# Side-chain replacements in a minibinder for a helix-turn-helix regulator

The target was a helix-turn-helix transcriptional regulator from Hyphomicrobiales.

Target sequence: MPELEISLARKQGNLPDSCGLGSAFAVIGGKWKALLLWQIHQAQPCRFGELKRLVPEISEKMLIQHLREMEADGVIHREVFHQVPPRVEYSVTETGADLDYALAPLAEWGKKHQARTEKDKGERKHGDGHSVLAD

Starting binder sequence: SELIRKIVTEFTEMMAIVVELKELSLERVERKLKRKGASQEEIEAVKEEVRRIMKEKYEELEKGRAAFLEANQ

The predicted pose of the binder on its target:
């Protein structure tokens, strides 16, 4: 009886697709922003070139766009120095640091999932008829 | 002019990013030159000349930025 009531309360509580998860993914969703947030938090203050070296796979266009979006979302701070030559630096805000800490358990889950998926993919491809190595 | 200062700040950010991209390009060129046997002295001389040219160009652009700000206050 108590176990059923607890189960029903969980099902009738906050829906998983509530504005909380939607709001979080609106800020950090996509391929790069969570990694960028983590890299900036670790290396701050960091310059554009340092970020490009830390995440070499991201295009320069995407990096510029994501940094501007992340600033607009209030998770990073951009400081522009009017000097010769000019300088720009990136750091996390308090909100951004809180978000990065909130993402740590999810990142650990992702590492475990990737390891499981790599094992399963290796086993599955033997039975498919497609070569793992292209012919 | 708050709008004008915002525009100039965005321009300065763009120029700072260009500076960083040129430094990345120089690092890439340095690695290629080392593989081809260039001495470290030859590599540094090329890098310093490129930096000198870029600094001169940026100083010219900075003068234009300052003149623009003055003319639009």
């Amino acid at each position: 009886m108590p176990e059923l009531e607890i189960s029903l309360a969980r099902k009738q509580g906050n829906l998983p697709d509530s504005c909380g998860l939607g709001s979080a993914f609106a800020v950090i969703g996509g391929k790069w922003k969570a990694l960028l947030l983590w890299q900036i938090h670790q290396a701050q203050p960091c310059r554009f070139g340092e970020l490009k070296r830390l995440v070499p796979e991201i295009s320069e266009k995407m990096l510029i766009q994501h940094l501007r979006e992340m600033e607009a979302d209030g998770v990073i701070h951009r400081e522009v120095f009017h000097q010769v030559p000019p300088r720009v630096e990136y750091s996390v805000t308090e909100t951004g640091a809180d978000l990065d800490y909130a993402l740590a358990p999810l990142a650990e889950w992702g590492k475990k999932h990737q390891a499981r998926t790599e094992k399963d993919k290796g086993e599955r491809k033997h039975g498919d008829g497609h070569s793992v190595l292209a012919d | 002019s708050e709008l004008i200062r915002k525009i100039v700040t965005e321009f300065t950010e763009m120029m700072a990013i260009v500076v960083e991209l040129k430094e990345l390009s120089l690092e890439r060129v340095e690695r290629k030159l080392k593989r081809k046997g260039a001495s470290q002295e030859e590599i540094e001389a090329v890098k310093e000349e490129v930096r000198r040219i870029m600094k001169e160009k940026y100083e010219e652009l900075e003068k234009g930025r300052a003149a623009f700000l003055e003319a639009n206050q």

All structures and binding outcomes here were computed, and none was measured in an experiment.

## Glu20→Trp/Leu21→Arg

The first mutant, Glu20→Trp/Leu21→Arg, was predicted to weaken binding severely. In the starting binder's first helix, Glu20 lay against target Arg47, Phe48 and Gly49, forming a salt bridge to Arg47 and a hydrogen bond to the Gly49 backbone. Its neighbour Leu21 touched target Phe48 and Glu60.

The mutant could not be placed reliably on the target. Losing the carboxylate was a plausible cause, although either replacement could have contributed. The starting sequence remained the working design.

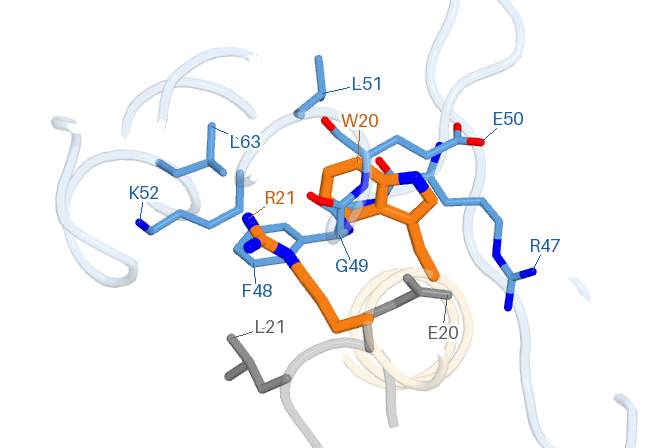
Glu20→Trp/Leu21→Arg laid onto the earlier pose, with old side chains in gray, new ones in orange and target residues, including Arg47, Phe48 and Gly49, in blue. Each close-up shows one of several predicted models, with close polar atoms joined by dashes; only those that persist from model to model count as bonds in the text.

## Glu10→Thr/Met15→Arg

With Glu10→Thr/Met15→Arg, predicted binding was greatly reduced. On the first helix, Glu10 had formed a salt bridge with target Arg78, while Met15 only grazed target Pro86. No dependable binding mode emerged for the mutant. Removing an acid and adding a base may have been a poor match for this arginine-rich surface, and neither replacement was kept.

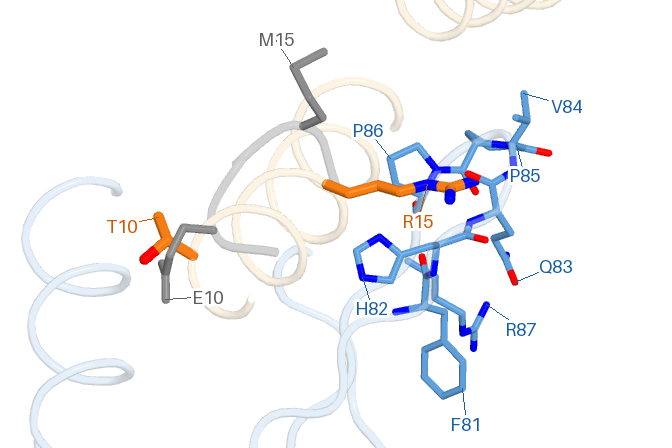
Glu10→Thr/Met15→Arg superimposed on the earlier pose, beside the target segment from Phe81 to Arg87.

## Leu21→Tyr

Leu21→Tyr left predicted binding essentially unchanged. Leucine had touched target Phe48 and Glu60, whereas tyrosine retained only Glu60. Elsewhere, binder Arg28 gained a salt bridge to Glu60 and binder Thr12 reached target Pro86, while binder Val19 lost contact with target Pro85 and Pro86, and binder Tyr58 with Pro85. These shifts may have cancelled out. The working design kept leucine.

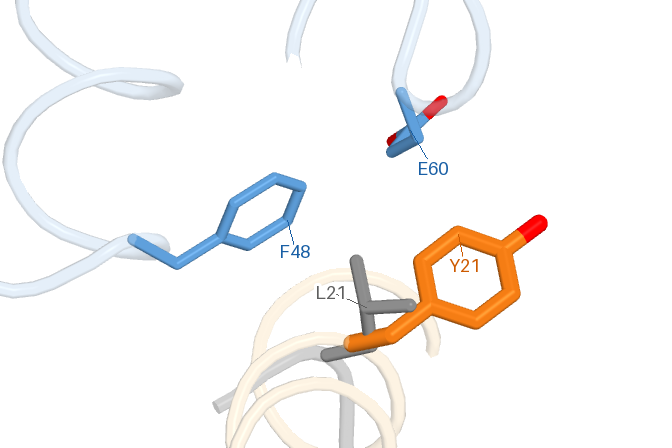
Leu21→Tyr with target Phe48 and Glu60.

## Tyr58→Glu

Tyr58→Glu, in the binder's second helix, was expected to reduce affinity. The tyrosine had rested on Pro85 and Pro86 in a target loop, and without it the binder's placement became uncertain. Aromatic rings stack well against proline, so a flexible, charged glutamate was probably a poor substitute. Tyrosine stayed.

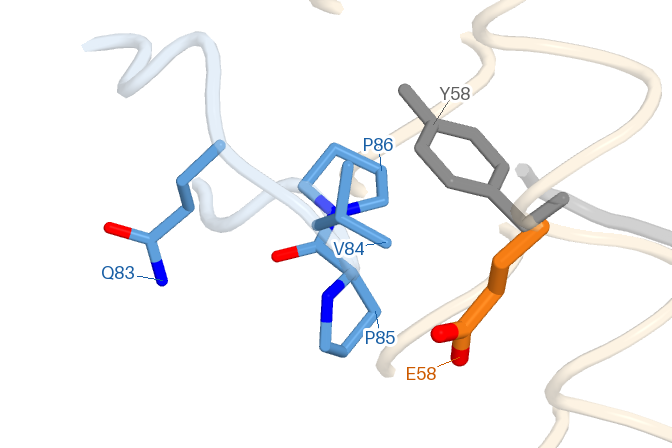
Tyr58→Glu overlaid on the earlier pose, near target Val84, Pro85 and Pro86.

## Arg5→Glu

Arg5→Glu was predicted to strengthen binding substantially, and this mutant became the working design. Neither side chain, near the beginning of the first helix, made a lasting contact with the target. Binder Thr12 and Met15 gained packing against target Pro86, while binder Val19 lost its packing on target Pro85 and Pro86, and binder Tyr58 on Pro85.

Those contacts did not explain the gain, since Leu21→Tyr had caused similar shifts without benefit. A more negative binder may have better complemented the basic site, or glutamate may have suited the helix's amino-terminal end.

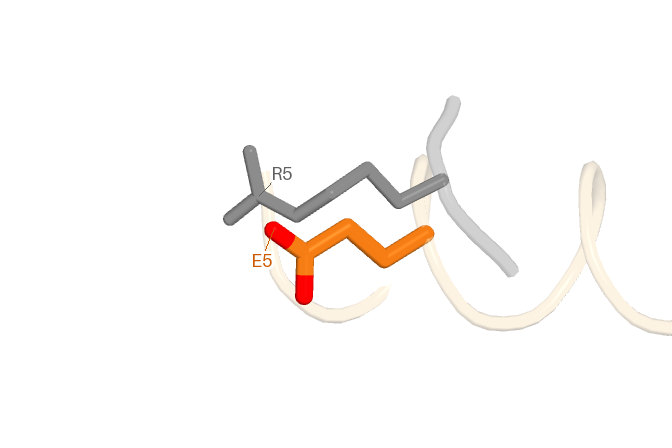
Arg5→Glu, with no target residue near enough to be shown.

## Glu10→Gln/Glu23→Lys

The pair Glu10→Gln/Glu23→Lys was predicted to destabilize the complex severely and was dropped. In the working design, Glu10 formed salt bridges with target Arg68 and Arg78, and Glu23, farther along the same helix, brushed target Arg53. The mutant had no convincing docked structure. Neutral glutamine cannot form a salt bridge, and lysine might have repelled Arg53, but the two effects could not be separated.

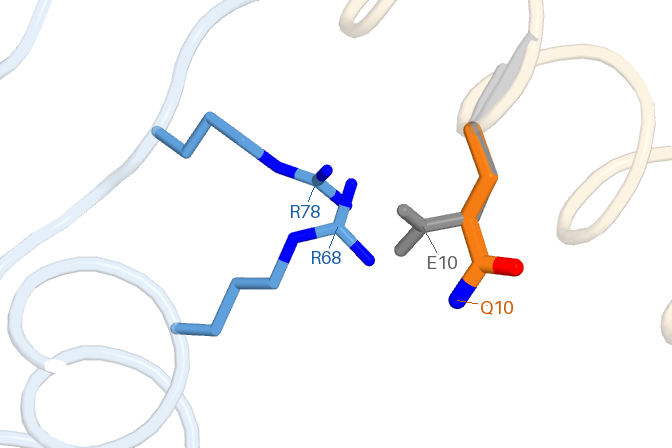
Glu10→Gln mapped onto the earlier pose, with target Arg68 and Arg78.

## Val19→Leu/Leu24→Val

Predicted binding was improved by Val19→Leu/Leu24→Val, and both first-helix replacements joined Glu5 in the working design. Val19 had only skimmed target Pro85, whereas the longer leucine settled against Pro86. At binder position 24, valine preserved contact with target Gly49 and Arg53 but gave up Lys52.

Binder Thr9 also gained a hydrogen bond to target His82, and binder Thr12 lost contact with Pro86. Better reach toward the proline loop may have helped, though neither replacement was tested alone.

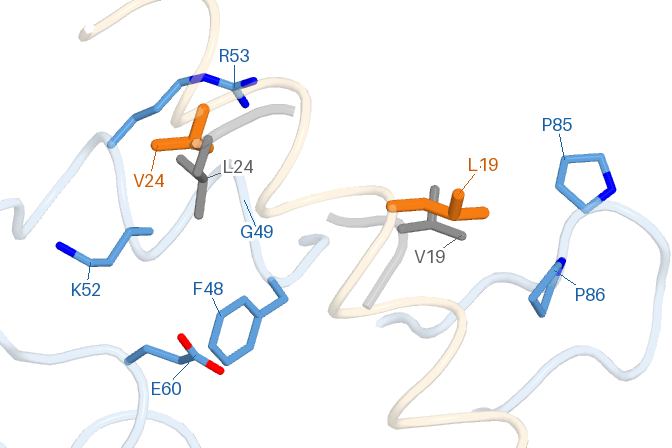
Val19→Leu/Leu24→Val among target residues including Gly49, Lys52, Arg53, Pro85 and Pro86.

## Ile17→Lys/Glu20→Pro

Ile17→Lys/Glu20→Pro was expected to reduce affinity sharply. Binder Ile17 had covered a hydrophobic patch formed by target Phe48 and Ile64, one helical turn from the polar bonds of Glu20. The mutant's position on the target was unresolved. Lysine would bring a charge to that patch, while proline would remove the carboxylate and could kink the helix. Both were discarded.

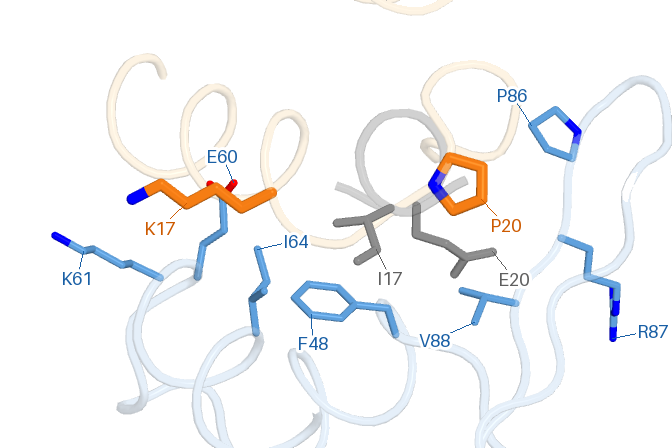
Ile17→Lys/Glu20→Pro set onto the earlier pose, with target residues including Phe48, Glu60 and Ile64.

## Ala16→Asp

Ala16→Asp was predicted to weaken binding greatly, so alanine stayed. Its methyl group, midway along the first helix, had nestled against target Pro86, Arg87 and Val88. With aspartate, no trustworthy arrangement of the complex was found. The spot was probably too tight and too sheltered from water for a carboxylate, despite the nearby arginine.

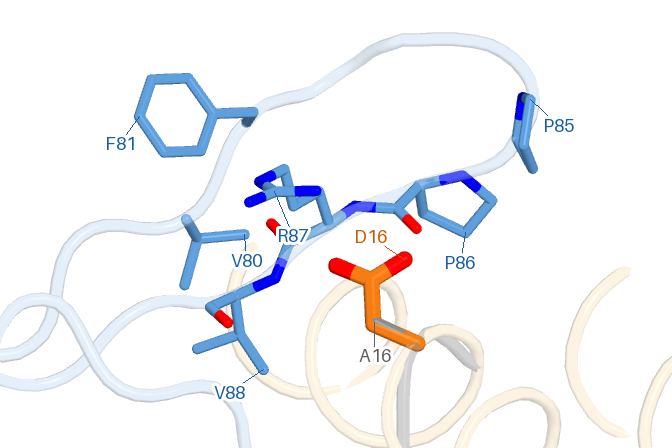
Ala16→Asp laid over the earlier pose, facing target Pro86, Arg87 and Val88.

## Glu20→Tyr

For Glu20→Tyr, predicted binding was reduced by a wide margin, and the replacement was not kept. The binder no longer adopted a well-defined position. This single change showed that position 20 mattered in its own right, most likely because a bulky, neutral ring could not reproduce glutamate's pairing with both target Arg47 and the Gly49 backbone.

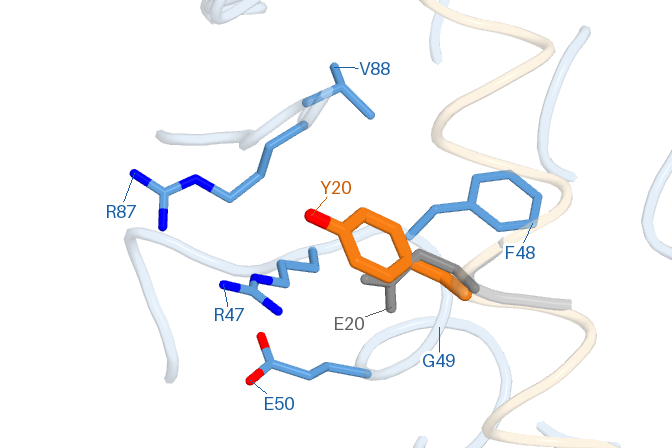
Glu20→Tyr beside target Arg47, Phe48, Gly49 and Glu50.

## Ala16→Phe/Glu27→Trp

Ala16→Phe/Glu27→Trp was predicted to destabilize the complex considerably and was set aside. Phenylalanine retained alanine's contacts with target Pro86, Arg87 and Val88 and added Arg47. Farther along the helix, tryptophan gave up Glu27's salt bridge to target Arg53 and found no steady partner. Binder Met15 also came away from Pro86.

Touching more of the target at position 16 was therefore not enough. Crowding, the missing salt bridge or both could have been responsible.

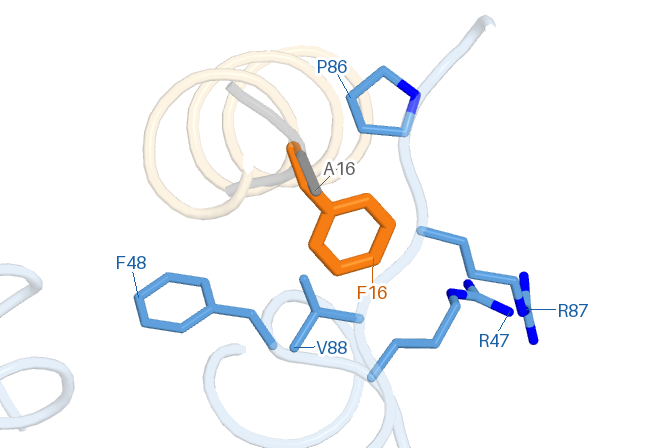
Ala16→Phe with target Arg47, Phe48, Pro86, Arg87 and Val88.

## Lys32→Arg/Ala45→Arg

After Lys32→Arg/Ala45→Arg, predicted binding was about the same, and the working design was retained. These positions, on the first and second helices respectively, had no persistent target contacts before or after. Extra positive charge thus seemed tolerable at this location outside the interface.

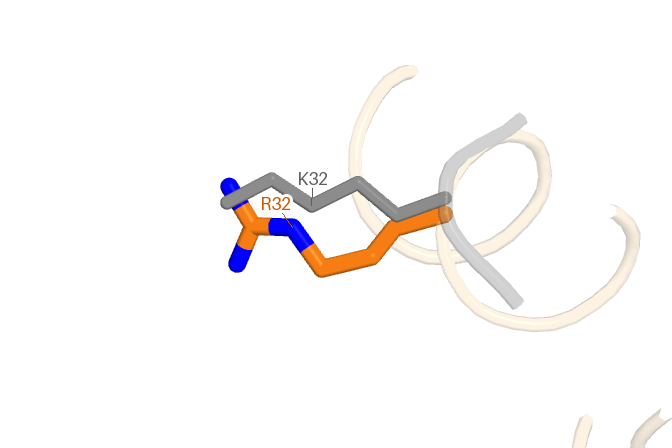
Lys32→Arg, with no target residue close enough to appear.

## Thr9→Phe

Thr9→Phe was expected to reduce affinity and was not adopted. Threonine, early in the first helix, had leaned on target Val80 and hydrogen-bonded to His82. Phenylalanine preserved the packing but lost that bond. Binder Glu10 gained a salt bridge to target Arg68, which apparently did not make up for exchanging a small polar residue for a large ring.

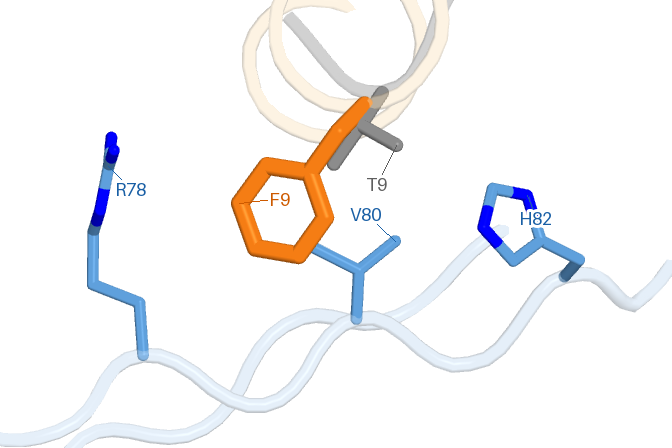
Thr9→Phe near target Arg78, Val80 and His82.

## Glu13→Trp/Glu20→Gly

Glu13→Trp/Glu20→Gly was predicted to weaken binding drastically. On the first helix, Glu13 had formed salt bridges with target Arg68 and Arg78, lain against Arg78 and Val88, and hydrogen-bonded to Tyr90. The mutant yielded no reliable complex and was rejected. Tryptophan may have been too large, but glycine also removed the Glu20 side chain and could have loosened the helix, leaving the role of position 13 open.

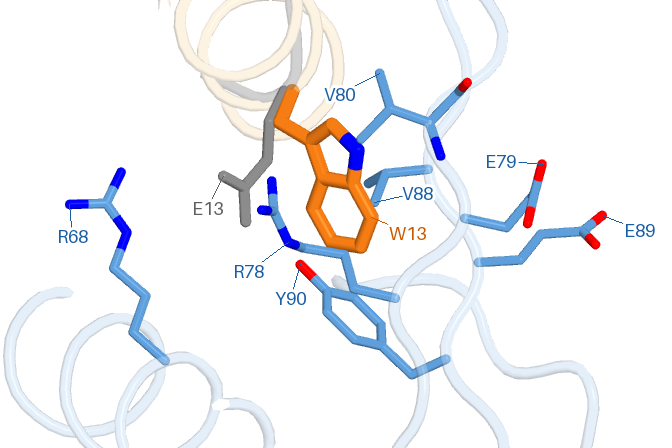
Glu13→Trp placed on the earlier pose, among target residues including Arg68, Arg78, Val88 and Tyr90.

## Thr12→Ile/Val24→Tyr

Predicted binding was much reduced with Thr12→Ile/Val24→Tyr, and neither was carried forward. Binder Thr12 had touched target Val80 and His82 and hydrogen-bonded to the histidine, while Val24, on the same helix, met target Gly49 and Arg53. How the mutant would sit was unclear. The lost hydroxyl at position 12 and the added bulk at position 24 were both possible causes.

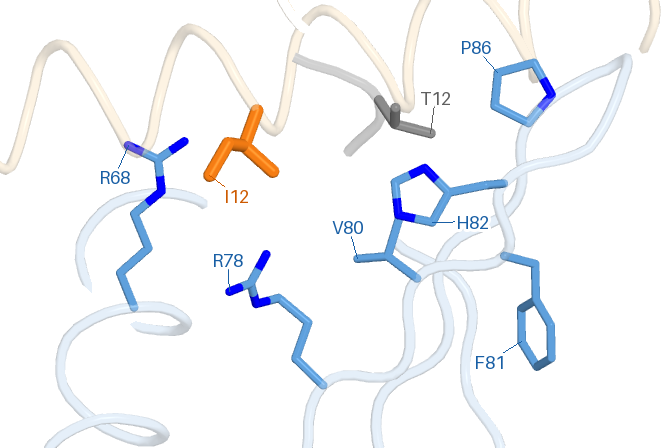
Thr12→Ile superimposed on the earlier pose, near target Val80, His82 and Pro86.

## Ala16→Val

Ala16→Val was predicted to destabilize the complex severely. Alanine had fitted against target Pro86, Arg87 and Val88, but valine left the binder without a credible placement. Because valine is uncharged, this suggested a size limit, consistent with the aspartate and phenylalanine mutants. Its weaker preference for helices may have added to the cost. Alanine was retained.

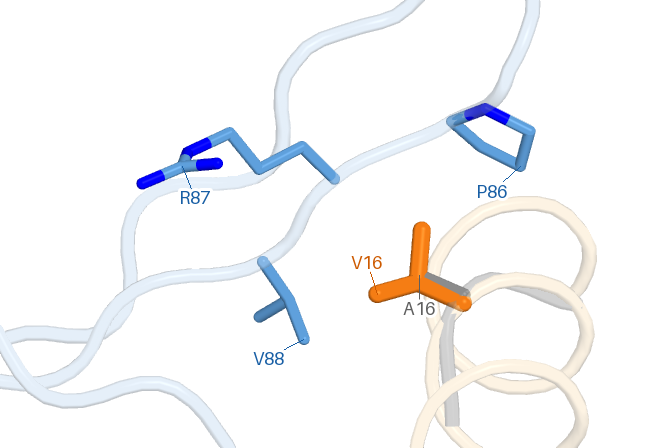
Ala16→Val overlaid on the earlier pose, against target Pro86, Arg87 and Val88.

## Glu13→Val

Glu13→Val was expected to enhance affinity, and it entered the working design. Valine gave up the salt bridges to target Arg68 and Arg78 and the hydrogen bond to Tyr90, but kept packing against Arg78 and Val88 and added Val80. Meanwhile, binder Glu10 took over the pairing with both arginines.

Binder Thr9 and Thr12 lost their hydrogen bonds to target His82, and Thr12 traded target Val80 for Pro86. A compact hydrophobic group probably suited the valines on the target's strands, especially with a neighbouring acid available for the arginines.

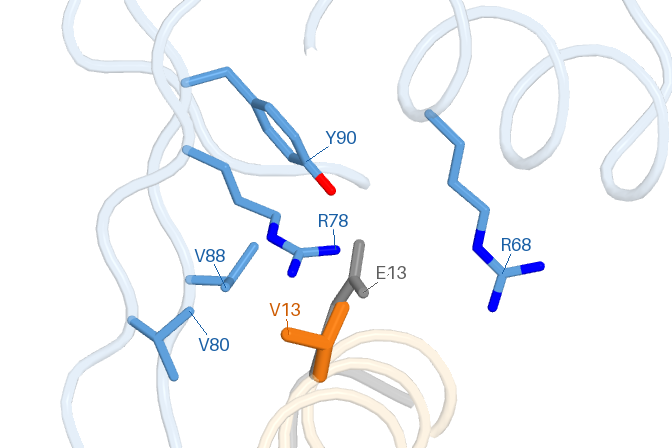
Glu13→Val with target Arg68, Arg78, Val80, Val88 and Tyr90.

## Leu3→Glu/Val13→Glu

Leu3→Glu/Val13→Glu was predicted to weaken binding, so the working design stood. Binder position 3 had no stable target contact in either form. Glu13 kept valine's packing partners and recovered its salt bridges to target Arg68 and Arg78, and the binder's hydrogen bonds to target His82 returned.

However, binder Glu10 lost its bridge to Arg78, binder Leu19 left target Pro85, and binder Thr12 shifted from target Pro86 back to Val80. The result agreed with a preference for valine at position 13, although Leu3→Glu may have contributed.

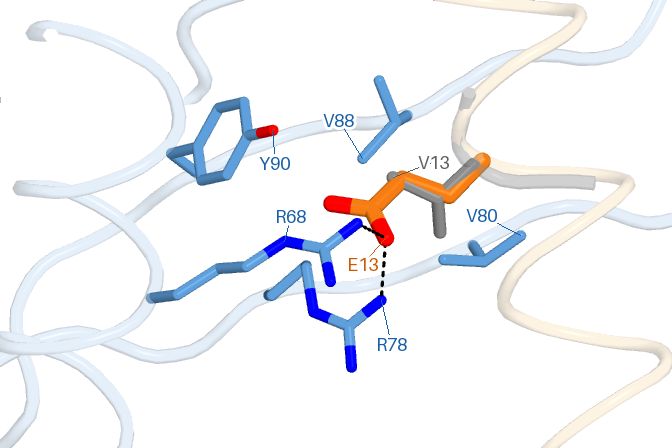
Val13→Glu with target Arg68, Arg78, Val80, Val88 and Tyr90.

## Arg5→Glu/Glu13→Val/Val19→Leu/Leu24→Val

The best design of the series carried Arg5→Glu/Glu13→Val/Val19→Leu/Leu24→Val, and its predicted binding was greatly improved over the start, with a confidently modelled interface.

Final binder sequence: SELIEKIVTEFTVMMAIVLELKEVSLERVERKLKRKGASQEEIEAVKEEVRRIMKEKYEELEKGRAAFLEANQ

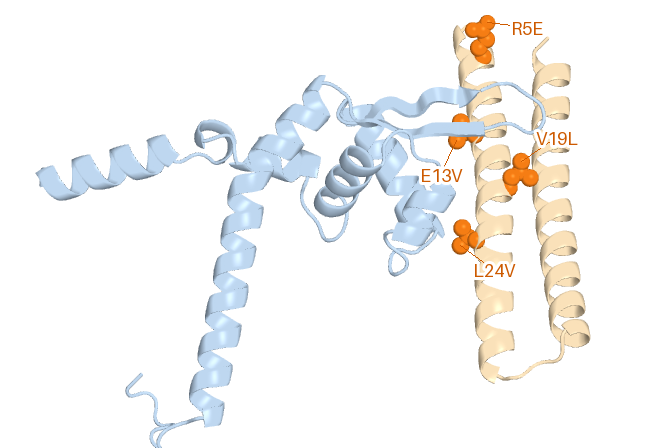
The whole final complex, with the target in pale blue, the binder in pale orange and side chains that differ from the start as orange spheres.

## What this target wants from a binder

The predictions favored a first helix with a hydrophobic middle flanked by acids. Binder Glu20 paired with target Arg47 and the Gly49 backbone, and every mutant lacking it fared far worse. Binder Glu10 met target Arg68 and Arg78, and binder Glu27 met target Arg53, although these two acids were only replaced alongside other residues. Glutamate was also strongly preferred to arginine at binder position 5, without a direct contact.

In the middle, the favored binder residues were a compact valine at 13 against target Val80 and Val88, a tiny alanine at 16 against target Pro86 through Val88, and isoleucine at 17 over target Phe48 and Ile64. Position 21 accepted leucine or tyrosine. Binder Leu19 and Tyr58 covered the target's proline loop, with Leu19 and Val24 favored as a pair, while small threonines at 9 and 12 sat by target Val80 and His82.

The predictions argued against enlarging binder Ala16, removing Glu20, putting a large ring at position 9 or exchanging Tyr58 for an acid. Less directly, they also discouraged adding positive charge to the face that meets the target's arginines.